Residue substitutions in a minibinder against a carboxymuconolactone decarboxylase family protein

The target is a carboxymuconolactone decarboxylase family protein from Actinomycetes; the sequence shown may be one domain of it. The binder is a 67-residue helical minibinder. All structures and binding effects described here are computed, and none has been measured.

Target sequence: MPFGGSLARRESELVILTVATERRCEYEREHHRLLGRRAGLTPAEIEGILADETVASLSPREQVLRESARVLVRTKDLDDVQWAALRRMTTEREAIELLLLVGHYDVLATTLTTLRLEPDKHR
Starting binder sequence: SLEAVIAGLKRKYDETYATYERLLADAASVTGEDGRAEYELQKFALEVKLRLLGESIEEFEAIVAAQ

The modelled site is mostly helical. It includes target residues Tyr27, His31, Arg93, Ile96, Glu97, Leu100, His104, Leu108 and Leu112, with a loop around Phe3 at one edge. Binder helix 2 supplies most of the contacts. Its Leu41 and Phe44 lie near target Ile96 and Arg93, Arg51 pairs with target Glu97 and reaches the Phe3 loop, and Leu52, Leu53 and Ser56 gather around target His104. Phe60 sits among target Tyr27, Leu108 and Leu112. Helix 1 adds Leu9, against target Leu108, and Tyr20, against target Phe3. Each step below is compared with the baseline, meaning the best design so far.

1. The substitution is leucine 50 to tyrosine, in helix 2. In the baseline, Leu50 rests on target Phe3 at the loop edge of the site. The variant is predicted to bind worse, and the baseline stays as it was. Tyr50 makes no lasting contact with the target, and binder Tyr20 also loses its hold on Phe3. A likely reason is that the bulkier, partly polar ring does not fit where leucine did.

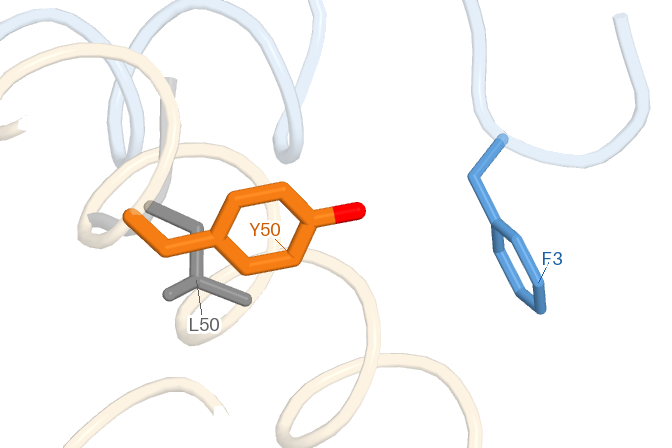
Close-up of leucine 50 to tyrosine, with the old side chain gray, the new one orange and target Phe3 blue. In every panel, a dashed line is a polar contact in that particular model; the text follows the consensus of the predictions, so the two can differ.

2. Two conservative substitutions come together: leucine 9 to methionine in helix 1, and glutamate 40 to aspartate in helix 2. Leu9 sits against target Leu108, while Glu40 only grazes target Arg93. The pair is expected to leave affinity about the same, so the baseline is kept. Met9 touches Leu108 more lightly, Asp40 still grazes Arg93, and binder Arg51 loses its contacts with target Phe3. Each substitution preserves the general character of its side chain, which may be why so little changes.

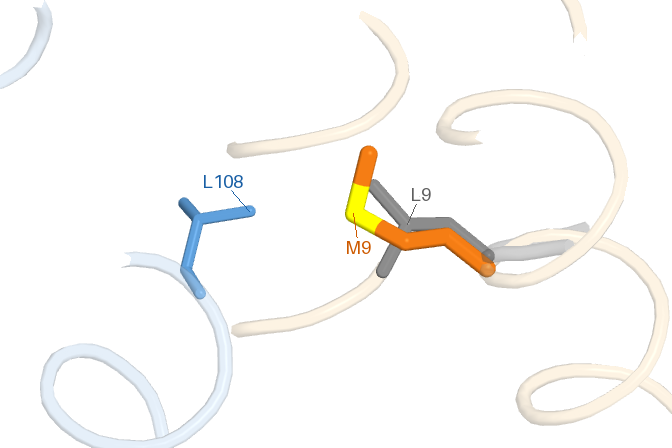
Close-up of leucine 9 to methionine, with target Leu108.

3. Phenylalanine 44 to histidine alters the middle of helix 2, where Phe44 lies against target Arg93. Predicted binding is essentially unchanged, and the baseline is not replaced. His44 hydrogen-bonds to Arg93, through both its backbone and its side chain, and also contacts target Ile96. Elsewhere, binder Phe60 loses target Leu112. Histidine keeps an aromatic ring and adds polarity, so the new hydrogen bonds may be offset by the smaller ring and the contact lost elsewhere.

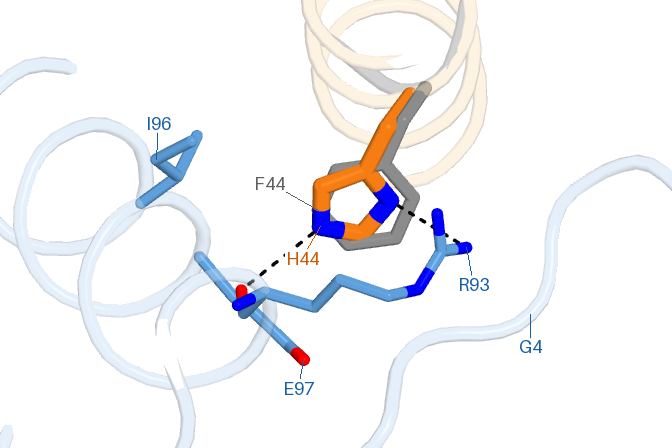
Close-up of phenylalanine 44 to histidine, with target Gly4, Arg93, Ile96 and Glu97.

4. This step joins leucine 41 to isoleucine with leucine 50 to tyrosine, both in helix 2. Leu41 covers target Ile96, and Leu50 touches target Phe3. Together they are expected to reduce affinity, and the baseline carries on unaltered. Ile41 has only slight contact with target Glu92 and Ile96, and Tyr50 again finds no steady partner. Binder Tyr20 and Arg51 lose contacts with Phe3, and Phe60 loses target Leu112. Tyrosine 50 alone was already predicted to be unfavorable, so the part played by isoleucine 41 remains unclear.

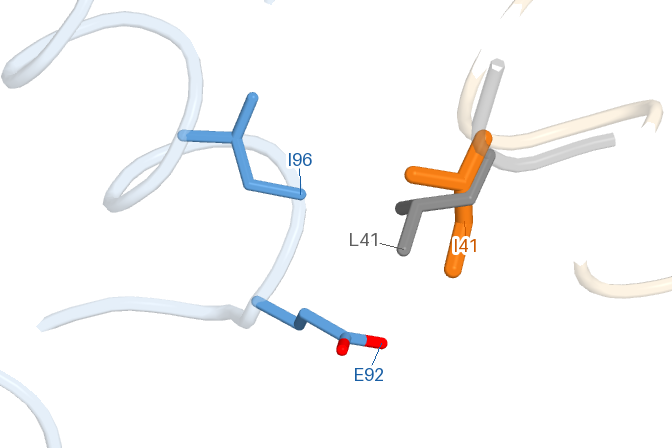
Close-up of leucine 41 to isoleucine, with target Glu92 and Ile96.

5. Leucine 41 to phenylalanine is paired with arginine 51 to tyrosine. Leu41 covers target Ile96. Arg51 forms a salt bridge with target Glu97, hydrogen-bonds to the backbone of target Phe3, and lies against Phe3 and Gly4. The double variant is predicted to bind much worse, and the baseline is retained. Phe41 still covers Ile96, and Tyr51 still touches the loop at Phe3, Gly4 and Gly5, but the salt bridge and the hydrogen bond are gone. Tyrosine has no positive charge to offer Glu97, a plausible cost, though the two substitutions are not separated here.

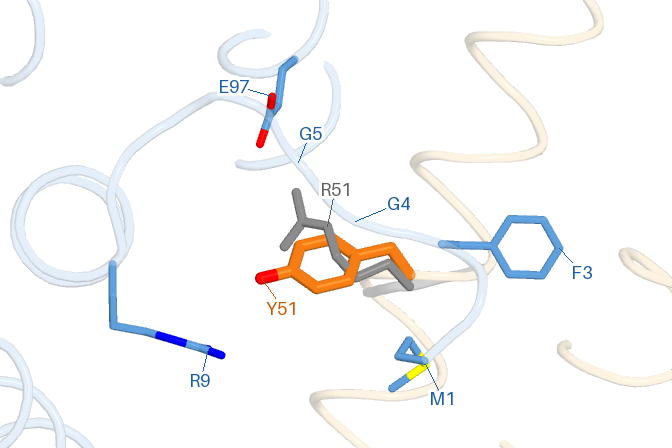
Close-up of arginine 51 to tyrosine, with target Met1, Phe3, Gly4, Gly5, Arg9 and Glu97.

6. Alanine 37 to histidine falls near the start of helix 2, where Ala37 has no steady contact with the target. This variant is predicted to bind better and becomes the baseline. His37 hydrogen-bonds to target Glu92, while binder Tyr20, Leu50 and Arg51 lose packing against target Phe3. The likely gain is a polar partner for an acidic residue, something alanine's small, nonpolar side chain cannot provide.

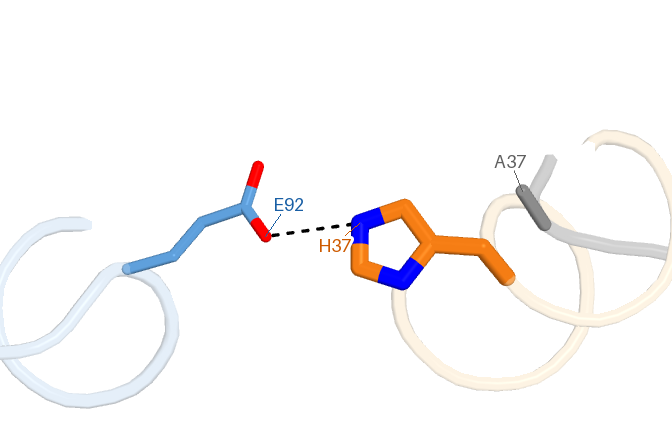
Close-up of alanine 37 to histidine, with target Glu92.

7. Alanine 45 to glutamine and phenylalanine 60 to valine, both in helix 2, are made together. Ala45 lightly touches target Ile96 and Leu100, whereas Phe60 fills a space among target Tyr27, Leu108 and Leu112. A large reduction in affinity is expected, so the baseline stands. Gln45 gains firmer contact with Ile96 and Leu100, and binder Glu59 gains hydrogen bonds to target His32 and Tyr105. Val60, however, has no steady contact. Losing a large aromatic side chain from a greasy part of the site may outweigh those gains, but the pair does not prove it.

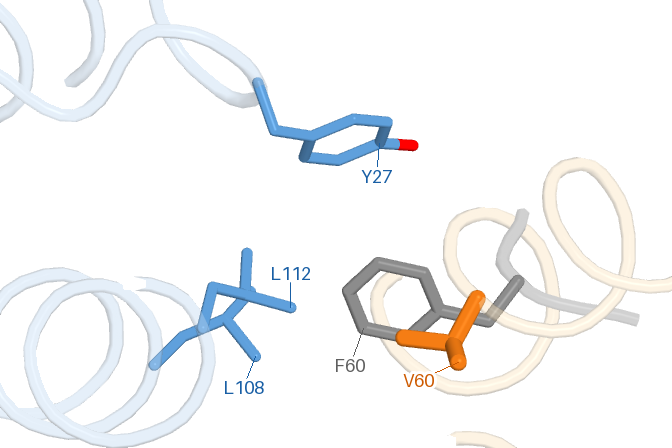
Close-up of phenylalanine 60 to valine, with target Tyr27, Leu108 and Leu112.

8. Position 44 is varied again, this time phenylalanine 44 to methionine. Phe44 now lies against target Arg93 and Glu97. The variant is predicted to bind worse and is not carried forward. Met44 contacts Arg93 and target Ile96 but no longer Glu97. Methionine is nonpolar but not aromatic; since histidine was roughly neutral here, a ring may matter beside Arg93.

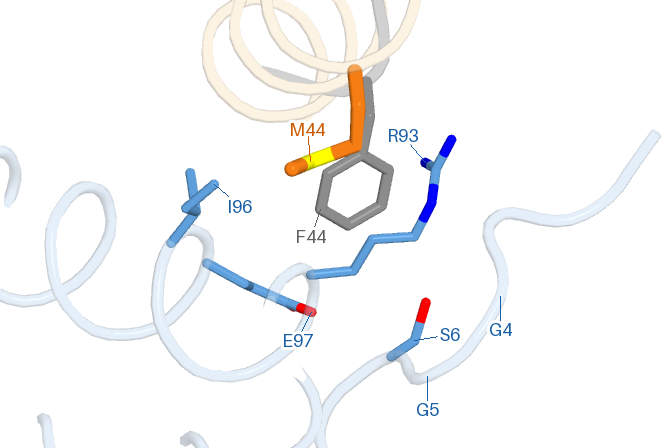
Close-up of phenylalanine 44 to methionine, with target Gly4, Gly5, Ser6, Arg93, Ile96 and Glu97.

9. Lysine 49 to aspartate replaces a long, positive side chain with a short, negative one. Lys49, in helix 2, runs along target Leu100. The change is expected to reduce affinity, leaving the baseline in place. Asp49 has only faint contact with Leu100. The shorter chain offers less nonpolar surface, and the reversed charge may add to the cost.

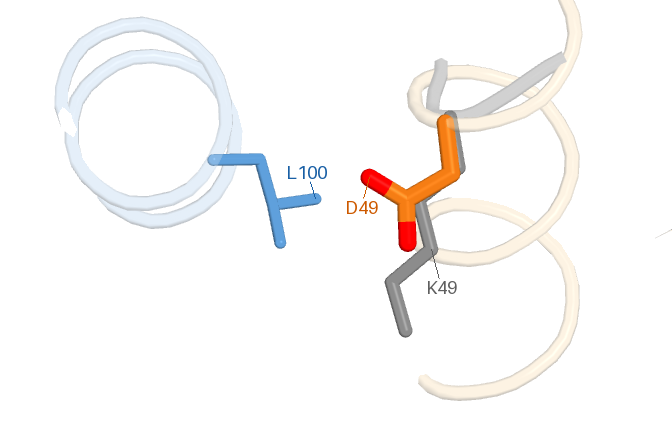
Close-up of lysine 49 to aspartate, with target Leu100.

10. Phenylalanine 44 to glutamate and glutamate 55 to tyrosine are introduced together in helix 2. Phe44 touches target Arg93 and Glu97; Glu55 has no steady contact. The combination is predicted to bind much worse, and the baseline does not change. The model gives no reliable placement for the variant, so its contacts cannot be read. Glutamate 44 would set a negative charge near Glu97, a possible problem, but the pair leaves the blame unassigned.

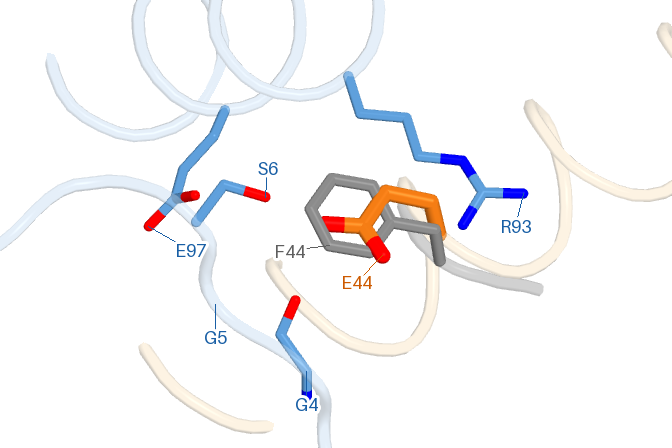
Close-up of phenylalanine 44 to glutamate, with target Gly4, Gly5, Ser6, Arg93 and Glu97.

11. Serine 56 to tryptophan puts one of the largest side chains in place of one of the smallest. Ser56 hydrogen-bonds to target His104 from helix 2. Predicted binding becomes much worse, and the baseline is unaffected. No dependable pose emerges, so there are no new contacts to interpret. Tryptophan's bulk is the simplest explanation for the disruption.

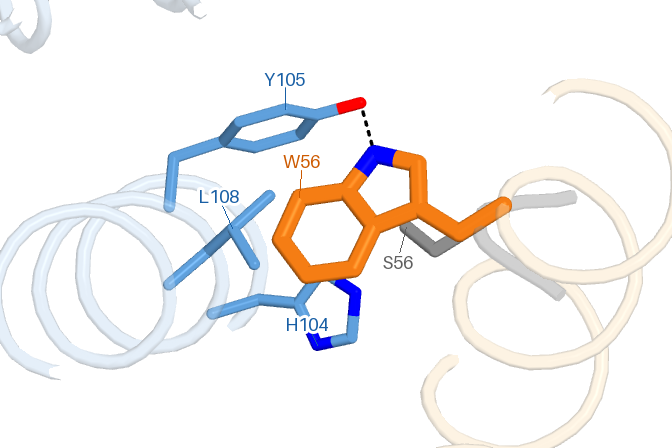
Close-up of serine 56 to tryptophan, with target His104, Tyr105 and Leu108.

12. Lysine 49 to leucine returns to the residue beside target Leu100, now with a nonpolar replacement. The variant is expected to reduce affinity greatly, and lysine stays in the baseline. Leu49 still covers Leu100, though binder Phe60 loses target Leu112. Nonpolar contact is evidently not enough in the model. Both replacements at 49 remove lysine's positive charge, which may be the shared fault, but the contacts do not explain why leucine fares worse than aspartate.

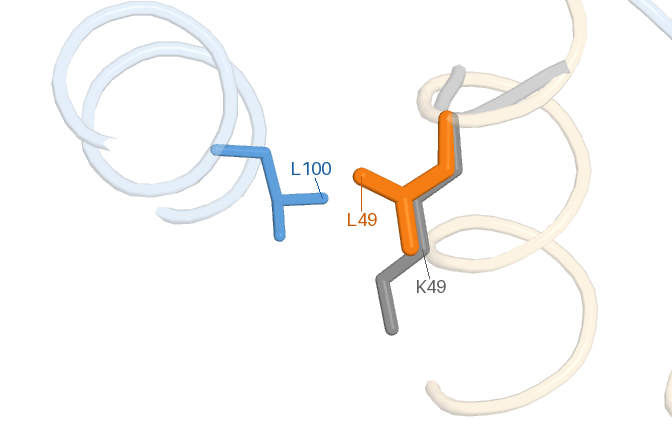
Close-up of lysine 49 to leucine, with target Leu100.

13. Glutamate 59 to glutamine and isoleucine 63 to glutamate sit one turn apart near the end of helix 2. Glu59 hydrogen-bonds to target His31, and Ile63 lies against target Tyr27. Together they are predicted to bind better, and both enter the baseline. Gln59 now rests against His31, and Glu63 keeps contact with Tyr27. The contacts change little and do not account for the gain, nor can it be assigned to either substitution.

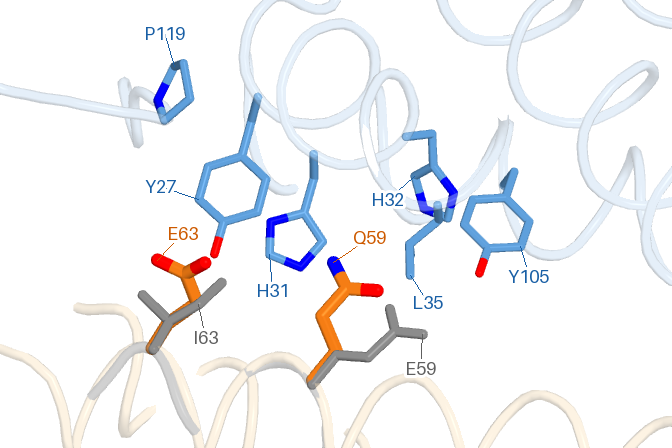
Close-up of glutamate 59 to glutamine and isoleucine 63 to glutamate, with target Tyr27, His31, His32, Leu35, Tyr105 and Pro119.

14. Phenylalanine 44 to methionine is combined with arginine 51 to phenylalanine. Phe44 touches target Arg93 and Glu97, while Arg51 contacts target Phe3 and forms a salt bridge with Glu97. The pair is predicted to bind much worse, so neither is kept. Met44 moves to Arg93 and Ile96, and Phe51 spreads over Phe3, Gly4 and Gly5 without the salt bridge. Methionine 44 was already unfavorable alone; the lost charge pairing at 51 probably adds to the harm.

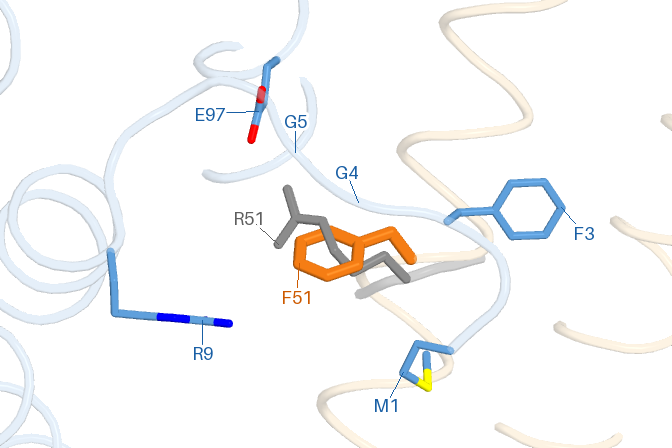
Close-up of arginine 51 to phenylalanine, with target Met1, Phe3, Gly4, Gly5, Arg9 and Glu97.

15. Leucine 53 to isoleucine is a subtle change of shape in helix 2, where Leu53 rests on target His104. Affinity is expected to stay about the same, and the baseline keeps leucine. Ile53 makes weaker contact with His104. The two side chains are similar in size and polarity, and this contact seems to contribute little.

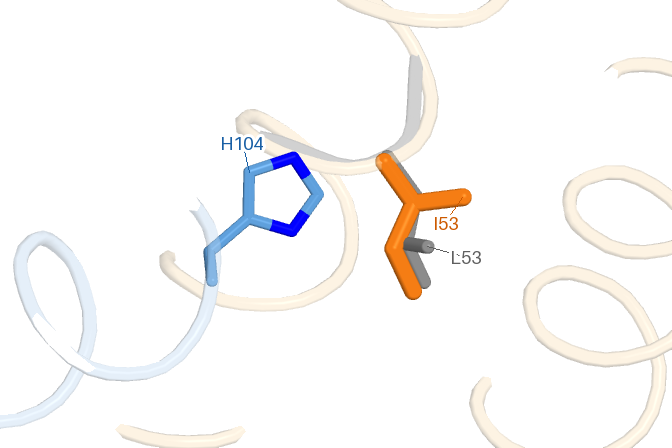
Close-up of leucine 53 to isoleucine, with target His104.

16. Leucine 53 to arginine tests a long, positively charged side chain at the same place, against target His104. It is expected to enhance affinity and is carried into the baseline. Arg53 still rests on His104, so the contacts alone do not explain the gain. Arginine's charge may be better suited than a nonpolar side chain to a polar neighbor.

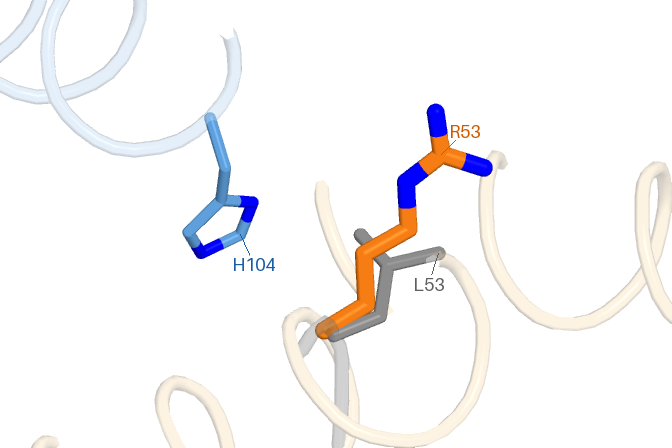
Close-up of leucine 53 to arginine, with target His104.

17. Leucine 41 to alanine is made alongside glutamate 63 to threonine. Leu41 covers target Glu92 and Ile96; Glu63 lightly touches target Tyr27, His31 and Asp120. This pair is predicted to bind worse, and the baseline is maintained. Ala41 reaches nothing steadily, Thr63 keeps slight contact with Tyr27 and His31, and binder Phe44 gains target Gly5. The loss of leucine's nonpolar surface is a reasonable suspect, but threonine 63 may contribute.

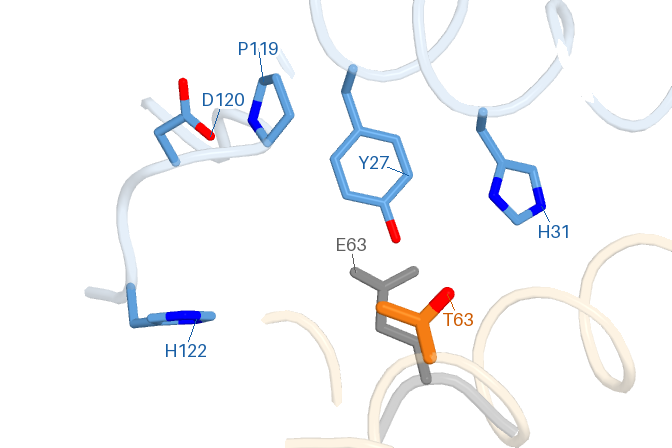
Close-up of glutamate 63 to threonine, with target Tyr27, His31, Pro119, Asp120 and His122.

18. Glutamate 55 to tyrosine is made alone. In the current baseline, Glu55 forms a salt bridge with target Arg9. The variant is predicted to bind much worse, and glutamate is retained. The model offers no trustworthy pose, so its contacts are unknown. Tyrosine is bulkier and lacks the negative charge that pairs with Arg9, either of which could be responsible.

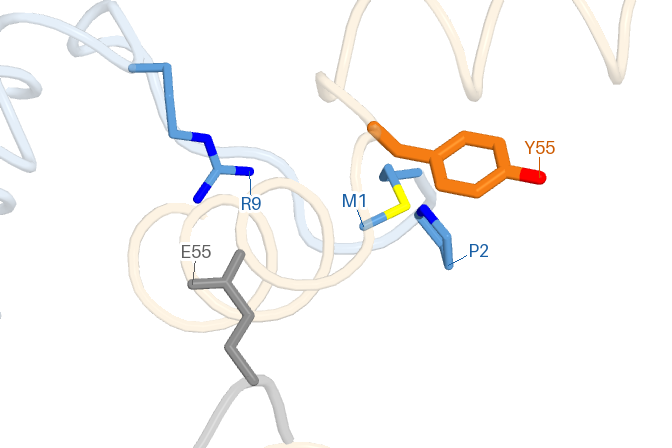
Close-up of glutamate 55 to tyrosine, laid onto the earlier design's pose, with target Met1, Pro2 and Arg9.

The best design overall carries histidine 37, arginine 53, glutamine 59 and glutamate 63, and is predicted to bind much better than the starting design.

Final binder sequence: SLEAVIAGLKRKYDETYATYERLLADAASVTGEDGRHEYELQKFALEVKLRLRGESIEQFEAEVAAQ

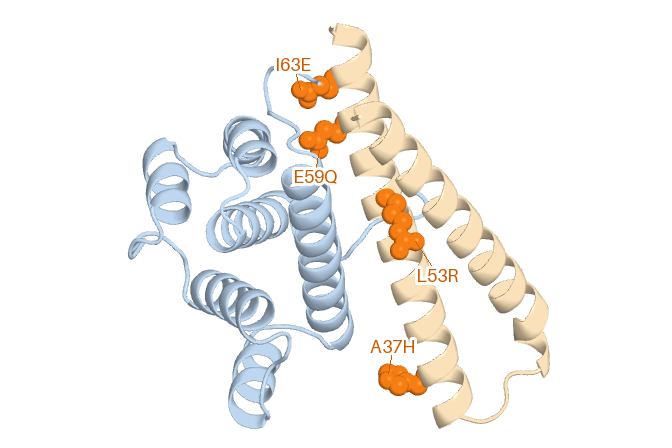
The whole final complex, with the target pale blue, the binder pale orange and the side chains that differ from the start shown as orange spheres.

What this target wants from a binder, as far as the predictions show, is a second helix that mixes nonpolar contact with well-placed charge. They favor arginine at 51, facing target Glu97 and the Phe3 loop; aromatic replacements there accompany large predicted losses, though always beside another substitution. They favor lysine at 49, where neither aspartate nor leucine serves, and glutamate at 55, opposite target Arg9. Histidine at 37 suits target Glu92, and arginine at 53 suits the surface by target His104.

Position 44 favors an aromatic ring: phenylalanine and histidine are predicted to be about equal, and methionine worse. Leucine is the better choice at 50, by target Phe3. Leucine at 41 and phenylalanine at 60 also appear worth keeping for their nonpolar contacts, but their replacements were only tried in pairs. Glutamine 59 and glutamate 63 are favored as a pair. Methionine 9 and aspartate 40 seem tolerated together.

The predictions advise against tryptophan at 56, where a small serine meets His104, and against trading a charged partner for more nonpolar contact. Touching the target is not enough: several variants keep or gain contacts and are still predicted to bind worse.